# Reshaping a minibinder against a bacterial cupin

The target is a bacterial protein of the quercetin dioxygenase-like cupin family.

Target sequence: MSNATAQTAGAWTQVDEKVRRRILSHTPEMMVVEVEFQPGGYGPPHAHPHLQSTYVKSGSFDFTVSGEMRTIGEGDSIVVPSNSLHSCESASGGRLIDVFAPAREDFLTR

Starting minibinder: DVFAAVRREFRRLGLADRHLRRVLAALRSFADPESVLFRISPNYVYLTGLDADGRIDYKSYDLAEGEFDTTPIR

The predicted pose of the binder on its target:
Amino acid sequence: MSNATAQTAGAWTQVDEKVRRRILSHTPEMMVVEVEFQPGGYGPPHAHPHLQSTYVKSGSFDFTVSGEMRTIGEGDSIVVPSNSLHSCESASGGRLIDVFAPAREDFLTR
Amino acid sequence: DVFAAVRREFRRLGLADRHLRRVLAALRSFADPESVLFRISPNYVYLTGLDADGRIDYKSYDLAEGEFDTTPIR
């Protein structure tokens, strides 16, 4: 295993009109992604096997996990267990930091 | 019903019938189409439901390309 290495954030990927993401760092075992939402941005319901922890860097989000919605704001975090249905929406816009384990390899190919 | 809701939103947003046909066909492919959650953005139609095995399945239809994209936003 190499020593700890700083990583430069990747390029922004515009994934919908009001939502873009970029990979901040990754190994095969984990990935950190920044997701930026414009006002009214929407993250549609979906699931993945990756365990996820989401930290609110800025703004406010209506974040739903397994049918339970919580409004979370700057400094809050929420865990999305593996294969759990989740979605979010932000009337104000904001930024999320998503941590995945293992890495979202699907983000590396597009 | 969800089919009527999708048709209503396509009409409200002025989206082309060719896209509507593809989205309605995809909606029928879910194990329980009436339980599918949908949302339309300027760029995508998002569908979330259950596959035949009862697992969560997600489809996003790219309105510019006229094709489904399987890479989720998050």
């Amino acid at each position: 295993m190499s020593n700890a290495t700083a990583q430069t954030a990747g390029a922004w990927t515009q994934v919908d009109e009001k939502v873009r993401r970029r990979i901040l760092s990754h190994t095969p075992e984990m990935m950190v992604v920044e997701v930026e939402f414009q006002p009214g941005g929407y993250g549609p319901p979906h699931a993945h096997p990756h365990l996820q922890s989401t930290y609110v860097k800025s703004g406010s989000f209506d974040f739903t996990v397994s049918g339970e919605m919580r409004t979370i704001g700057e400094g809050d975090s929420i865990v999305v267990p593996s294969n759990s249905l989740h979605s979010c929406e932000s009337a104000s816009g904001g930024r999320l930091i998503d941590v995945f384990a293992p890495a979202r390899e699907d983000f590396l190919t597009r | 019903d969800v089919f009527a809701a999708v048709r209503r939103e396509f009409r409200r947003l002025g989206l082309a019938d060719r896209h509507l046909r593809r989205v309605l066909a995809a909606l029928r492919s879910f194990a329980d189409p009436e339980s599918v959650l949908f949302r339309i953005s300027p760029n995508y139609v998002y569908l979330t439901g259950l596959d035949a095995d009862g697992r969560i399945d997600y489809k996003s239809y790219d309105l510019a390309e006229g094709e489904f994209d399987t890479t989720p936003i998050r």

The binder lays three strands across the target's D16, Y42, P44 and P45. Its tail ends in R74, which reaches in among target V35, F37, F63 and C88 to form a salt bridge with D98. All structures and outcomes here are computed, and none has been tested experimentally. Each round changes the working design, the best so far, and is judged against it.

## Round 1: S41E, Y58Q, R74K

Binder S41 hydrogen-bonds to target D16, Y58 rests on target P44 and H46, and R74 pairs with target D98. Predicted binding is greatly reduced, and no reliable pose emerges. Glutamate might repel D16, but any of the three changes could be responsible.

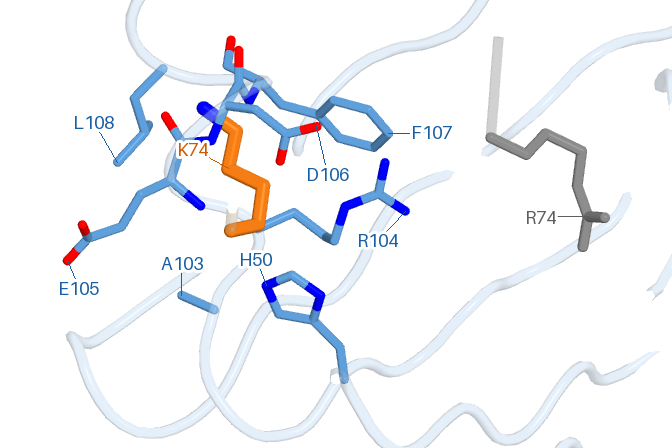
R74K overlaid on the earlier pose near target R104, D106 and F107, with the old side chain gray, the new one orange and the target blue. In every panel, a dashed line is a polar contact in that particular model; the discussion ignores those that don't recur across predictions.

## Round 2: N43A, Y46L, R74K

Binder N43 touches target E17, while Y46 hydrogen-bonds to target D16 and lies against Y42 and P44. Changing both along with R74 brings a large predicted loss. The placement becomes uncertain, perhaps partly because leucine offers neither tyrosine's ring nor its hydroxyl.

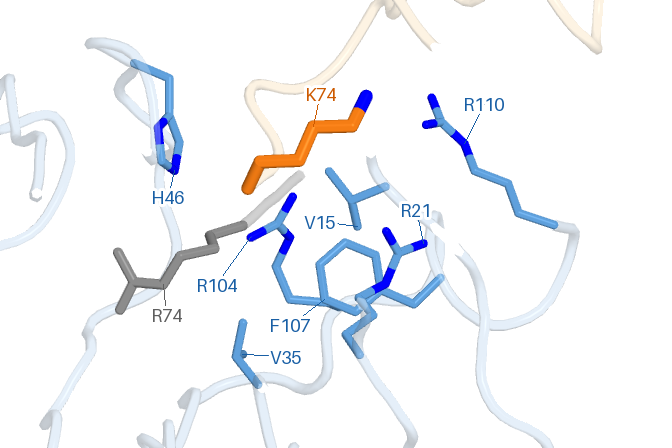
R74K near target V35, H46, R104 and F107.

## Round 3: L37M, Y58F

Binder L37 sits on target P45, and Y58 on target P44 and H46. These changes are expected to help, and both are kept. F58 retains the ring's contacts, while M37 adds target L85, suggesting that flexible methionine covers more of this greasy patch.

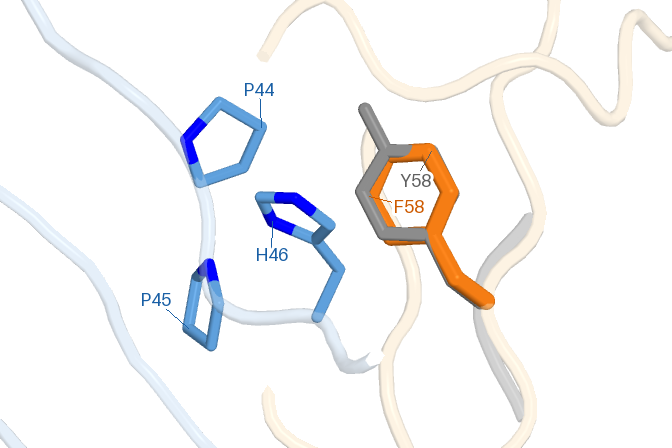
Y58F beside target P44, P45 and H46.

## Round 4: S41P, Y46F, R74K

Binder S41 and Y46 both hydrogen-bond to target D16, and R74 pairs with target D98. The set is predicted to be severely damaging, leaving no dependable pose. Removing both hydroxyls could matter, though R74K, shared with rounds 1 and 2, is also a suspect.

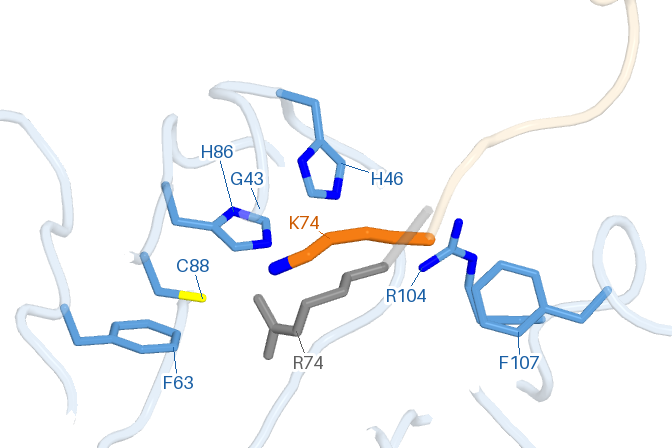
R74K overlaid on the earlier pose near target H46, F63 and C88.

## Round 5: R39L, P42E, N43L, F58Q

Binder R39 lies on target Y42 and pairs with E89. The binder's P42 touches target E17, its N43 now bonds to target D16, and its F58 covers target P44 and H46. Predicted binding falls sharply, with no convincing pose. Removing a positive charge and adding a negative one probably suits this acidic surface poorly.

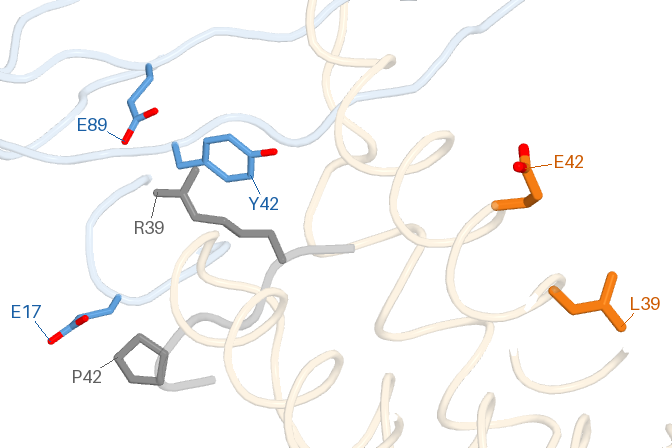
R39L and P42E overlaid on the earlier pose near target E17, Y42 and E89.

## Round 6: N43H, Y44R, R74L

Binder N43 and Y44 both contact target D16, while R74 occupies the pocket by target D98. Predicted binding is improved, and this becomes the working design.

Binder R44 forms a salt bridge with target D16, and H43 touches target E17, although binder S41 and P42 lose their contacts. Binder L74 meets target V35 and keeps the backbone hydrogen bonds to H46 and R104. The new charge pair may drive the gain, and the salt bridge to D98 appears dispensable.

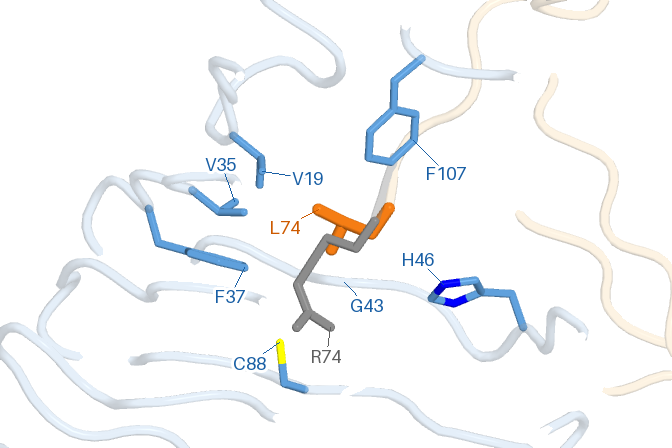
R74L among target V35, F37, H46 and C88.

## Round 7: F30Y, S41T, F58Y, D62N

Of these binder residues, only F58 steadily touches the target, at P44 and H46. The result is a predicted gain, so all four changes carry forward. The restored Y58 makes the same contacts, binder N62 only grazes target E17, and Y30 and T41 make no lasting contact. The contacts leave this gain unexplained.

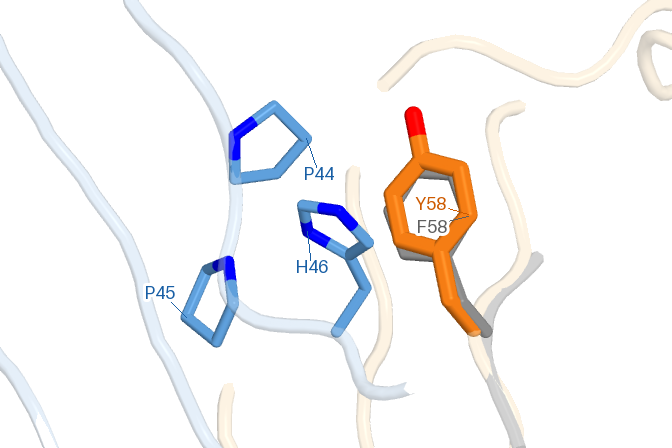
F58Y beside target P44, P45 and H46.

## Round 8: R39L, Y46T

Binder R39 and Y46 share target Y42 and hold target E89 and D16, respectively. Replacing them is expected to hurt badly, and no trustworthy pose remains. Leucine cannot form a salt bridge, and threonine is probably too short to stand in for tyrosine.

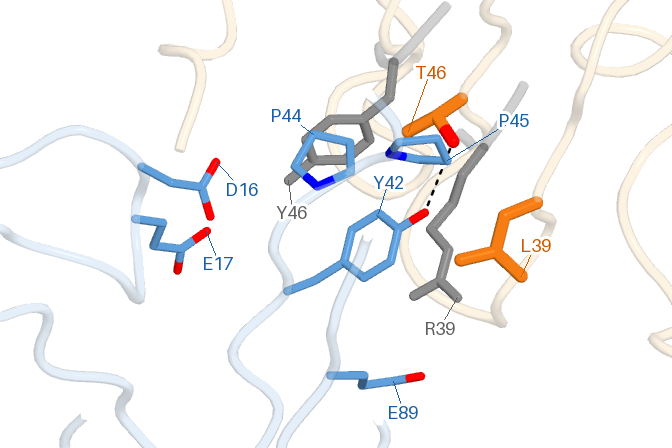
Y46T and R39L near target D16, Y42, P44 and E89.

## Round 9: T48F, I56V

Binder T48 rests on target P45 and hydrogen-bonds to its backbone, while I56 touches target H46, A47 and L85. The pair is predicted to diminish binding greatly, again without a clear pose. Phenylalanine lacks the hydroxyl and may crowd P45, while valine offers less surface.

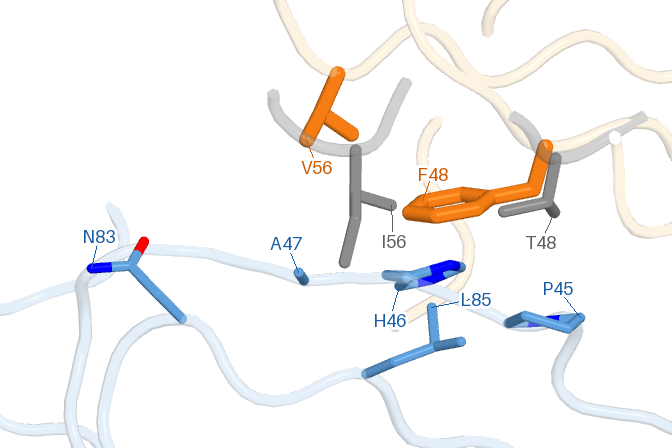
T48F and I56V near target P45, H46, A47 and L85.

## Round 10: Y58V, D69E, T71F, I73V

Binder Y58 covers target P44 and H46, and I73 touches target V15 and P44, with a backbone bond to R21. Binder D69 and T71 only skim the surface. A large predicted loss follows.

Binder V58 keeps only target H46, V73 just brushes target V15 and R21, and E69 and F71 find no steady partner. Binder R44 also loses its salt bridge to target D16. Uncovering target P44 from both sides plausibly loosens the fit.

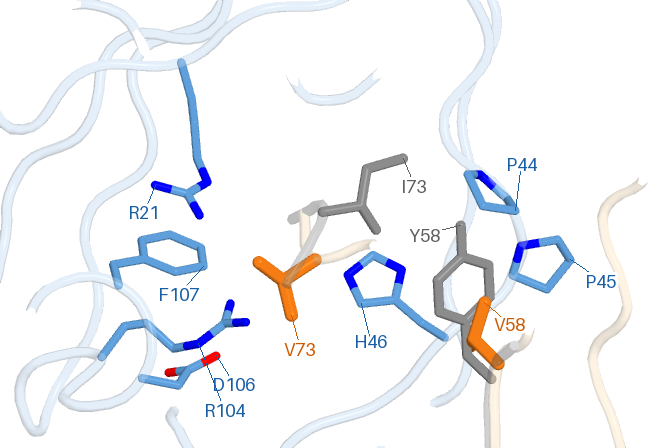
I73V and Y58V near target R21, P44 and H46.

## Round 11: I56L, L74F

Binder I56 spans target H46, A47 and L85, and L74 touches target V35. Predicted binding is reduced. Binder F74 reaches many target residues, including G43, F63 and C88, but leaves V35, while L56 keeps only target L85. The ring's extra contacts may not make up for those lost.

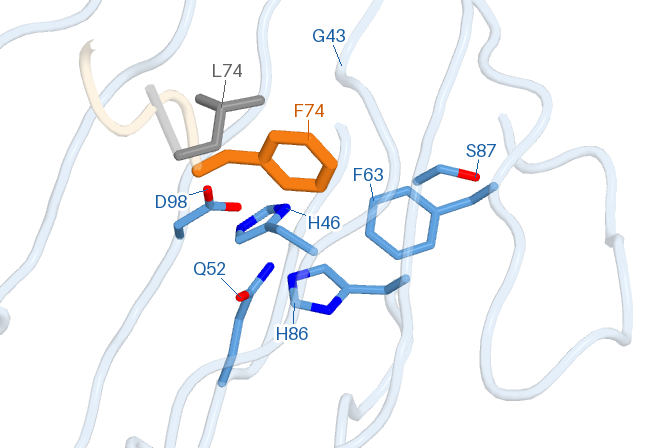
L74F among target G43, H46, F63 and H86.

## Round 12: I73A, L74T

Binder I73 and L74 supply nonpolar contacts with target V15, P44 and V35. Shrinking them is expected to hurt. Binder A73 has no lasting contact, and T74 keeps just a backbone bond to target H46, suggesting that the tail needs more hydrophobic bulk.

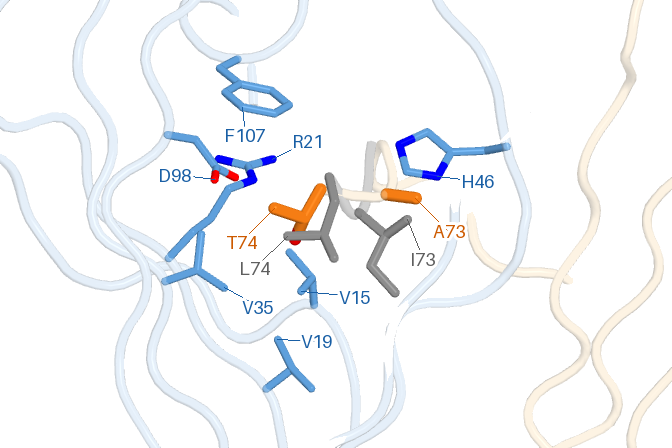
L74T and I73A near target V15, V35 and H46.

## Round 13: A4D, S60G, L63P

Binder A4, in the first helix, S60, in the third strand, and L63, in a loop, have no steady target contact. The changes are predicted to be advantageous and join the working design.

The new residues make no steady contact either, but others shift. Binder H43 gains hydrogen bonds to target D16 and E17, and R44 trades a salt bridge with target E17 for a bond to the V15 backbone. Binder Y58 leaves target H46. An indirect adjustment of the binder's shape is one possible explanation.

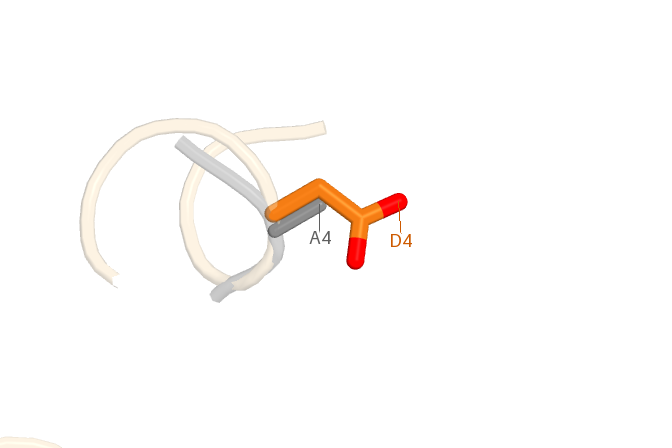
A4D, with no target residue close enough to draw.

## Round 14: Y46F, Y58L, P72F, I73Q

Binder Y46 bonds to target D16, and Y58 covers target P44. In the tail, P72 contacts target R21 and F107, and I73 lies against target V15, D16, V19 and P44. Predicted binding drops steeply.

Binder F46 keeps target Y42 and P44 but loses D16, and L58 still covers P44. Binder F72 moves to target V15, and Q73 turns to target R21 and D106. Binder H43 and R44 lose hydrogen bonds too, so the network around target D16 seems to weaken.

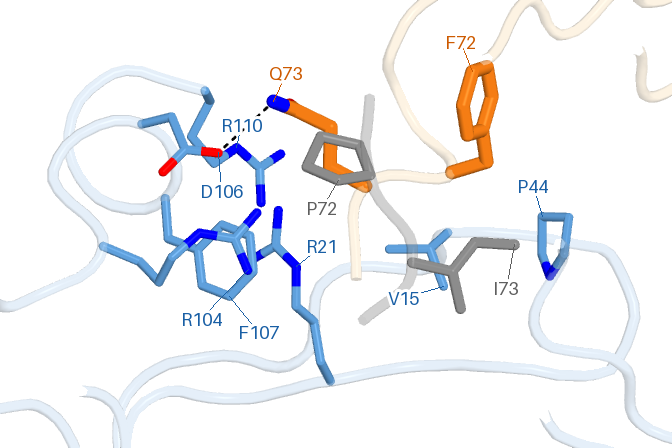
I73Q and P72F near target V15, R21, D106 and F107.

## Round 15: I73K, L74M

Binder I73 covers the patch around target V15 and V19, and L74 now touches target V35 and F37. This pair gives a predicted loss. Binder K73 makes only a backbone bond to target R21, and M74 moves onto the vacated patch, while binder H43 and R44 lose hydrogen bonds. A charged residue at 73 may pull the tail out of register.

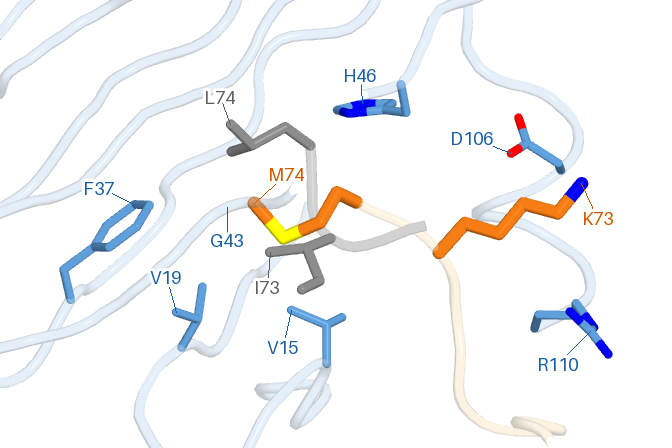
L74M and I73K near target V15, V19, F37 and H46.

## Round 16: Y46H, P72E, I73R

Binder Y46 holds target D16, P72 contacts target R21 and F107, and I73 fills the patch at target V15 and V19. The trio is predicted to be highly damaging.

Binder H46 retains target Y42 and P44 but misses D16, and E72 touches target H46. Binder R73 bonds to the target backbone at Q14 and V15, while L74 shifts to target V15 and V19. As in round 14, new polar bonds apparently cannot offset a displaced tail and a weaker hold on D16.

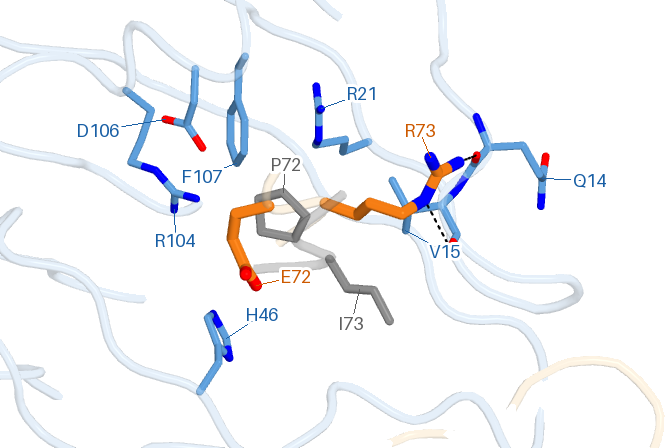
I73R and P72E near target Q14, V15, R21 and H46.

## Round 17: R39K, R44E, I73V, L74V

Binder R39 and R44 pair with target E89 and D16, while I73 and L74 seat the tail by target V19 and V35. Predicted binding is much reduced.

Binder K39 preserves its salt bridge, and both valines keep nonpolar contacts. Binder E44, however, puts a negative charge beside target D16, and H43 loses its bond to that residue. Repulsion is the likeliest cause, though it is not tested alone.

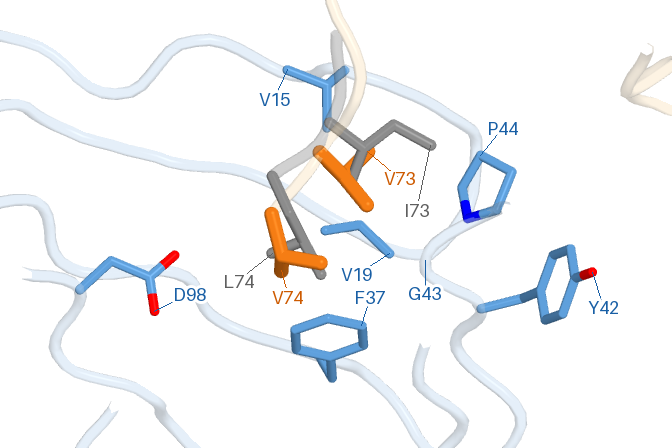
L74V and I73V near target V15, V19, F37 and P44.

## What this target wants

The best design comes from round 13. It has a confidently modelled interface and far better predicted binding than the start.

Final sequence: DVFDAVRREFRRLGLADRHLRRVLAALRSYADPESVMFRITPHRVYLTGLDADGRIDYKGYNPAEGEFDTTPIL

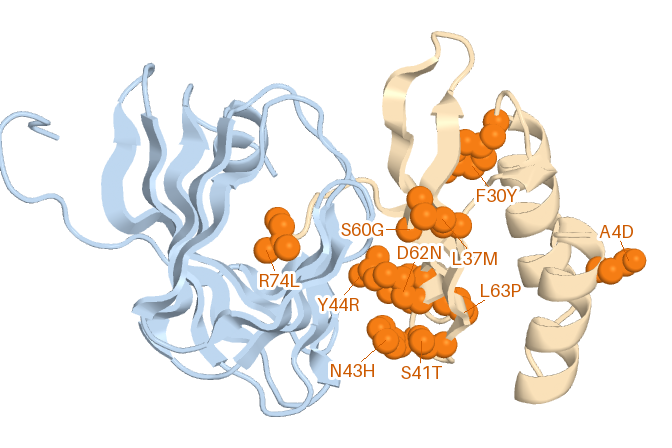
The final complex, with the target pale blue, the binder pale orange and side chains that differ from the start as orange spheres.

The predictions favor hydrogen-bond donors and positive charge facing the target's acidic residues. Binder H43, R44 and Y46 surround target D16, and R39 pairs with target E89. Every variant replacing Y46 fares far worse in the predictions, though always with other changes present.

Around target P44, P45 and L85, the favored binder residues are nonpolar M37 and I56, a small hydroxyl-bearing T48, and an aromatic ring at 58. In the tail, the predictions prefer P72 followed by two medium-sized hydrophobic residues: I73 against target V15 and V19, and L74 against target V35 and F37.

They argue against acidic side chains near target D16, bulk at binder position 48, polar or tiny residues at 73, and lysine at 74. Because changes always come in groups, each single preference remains an inference.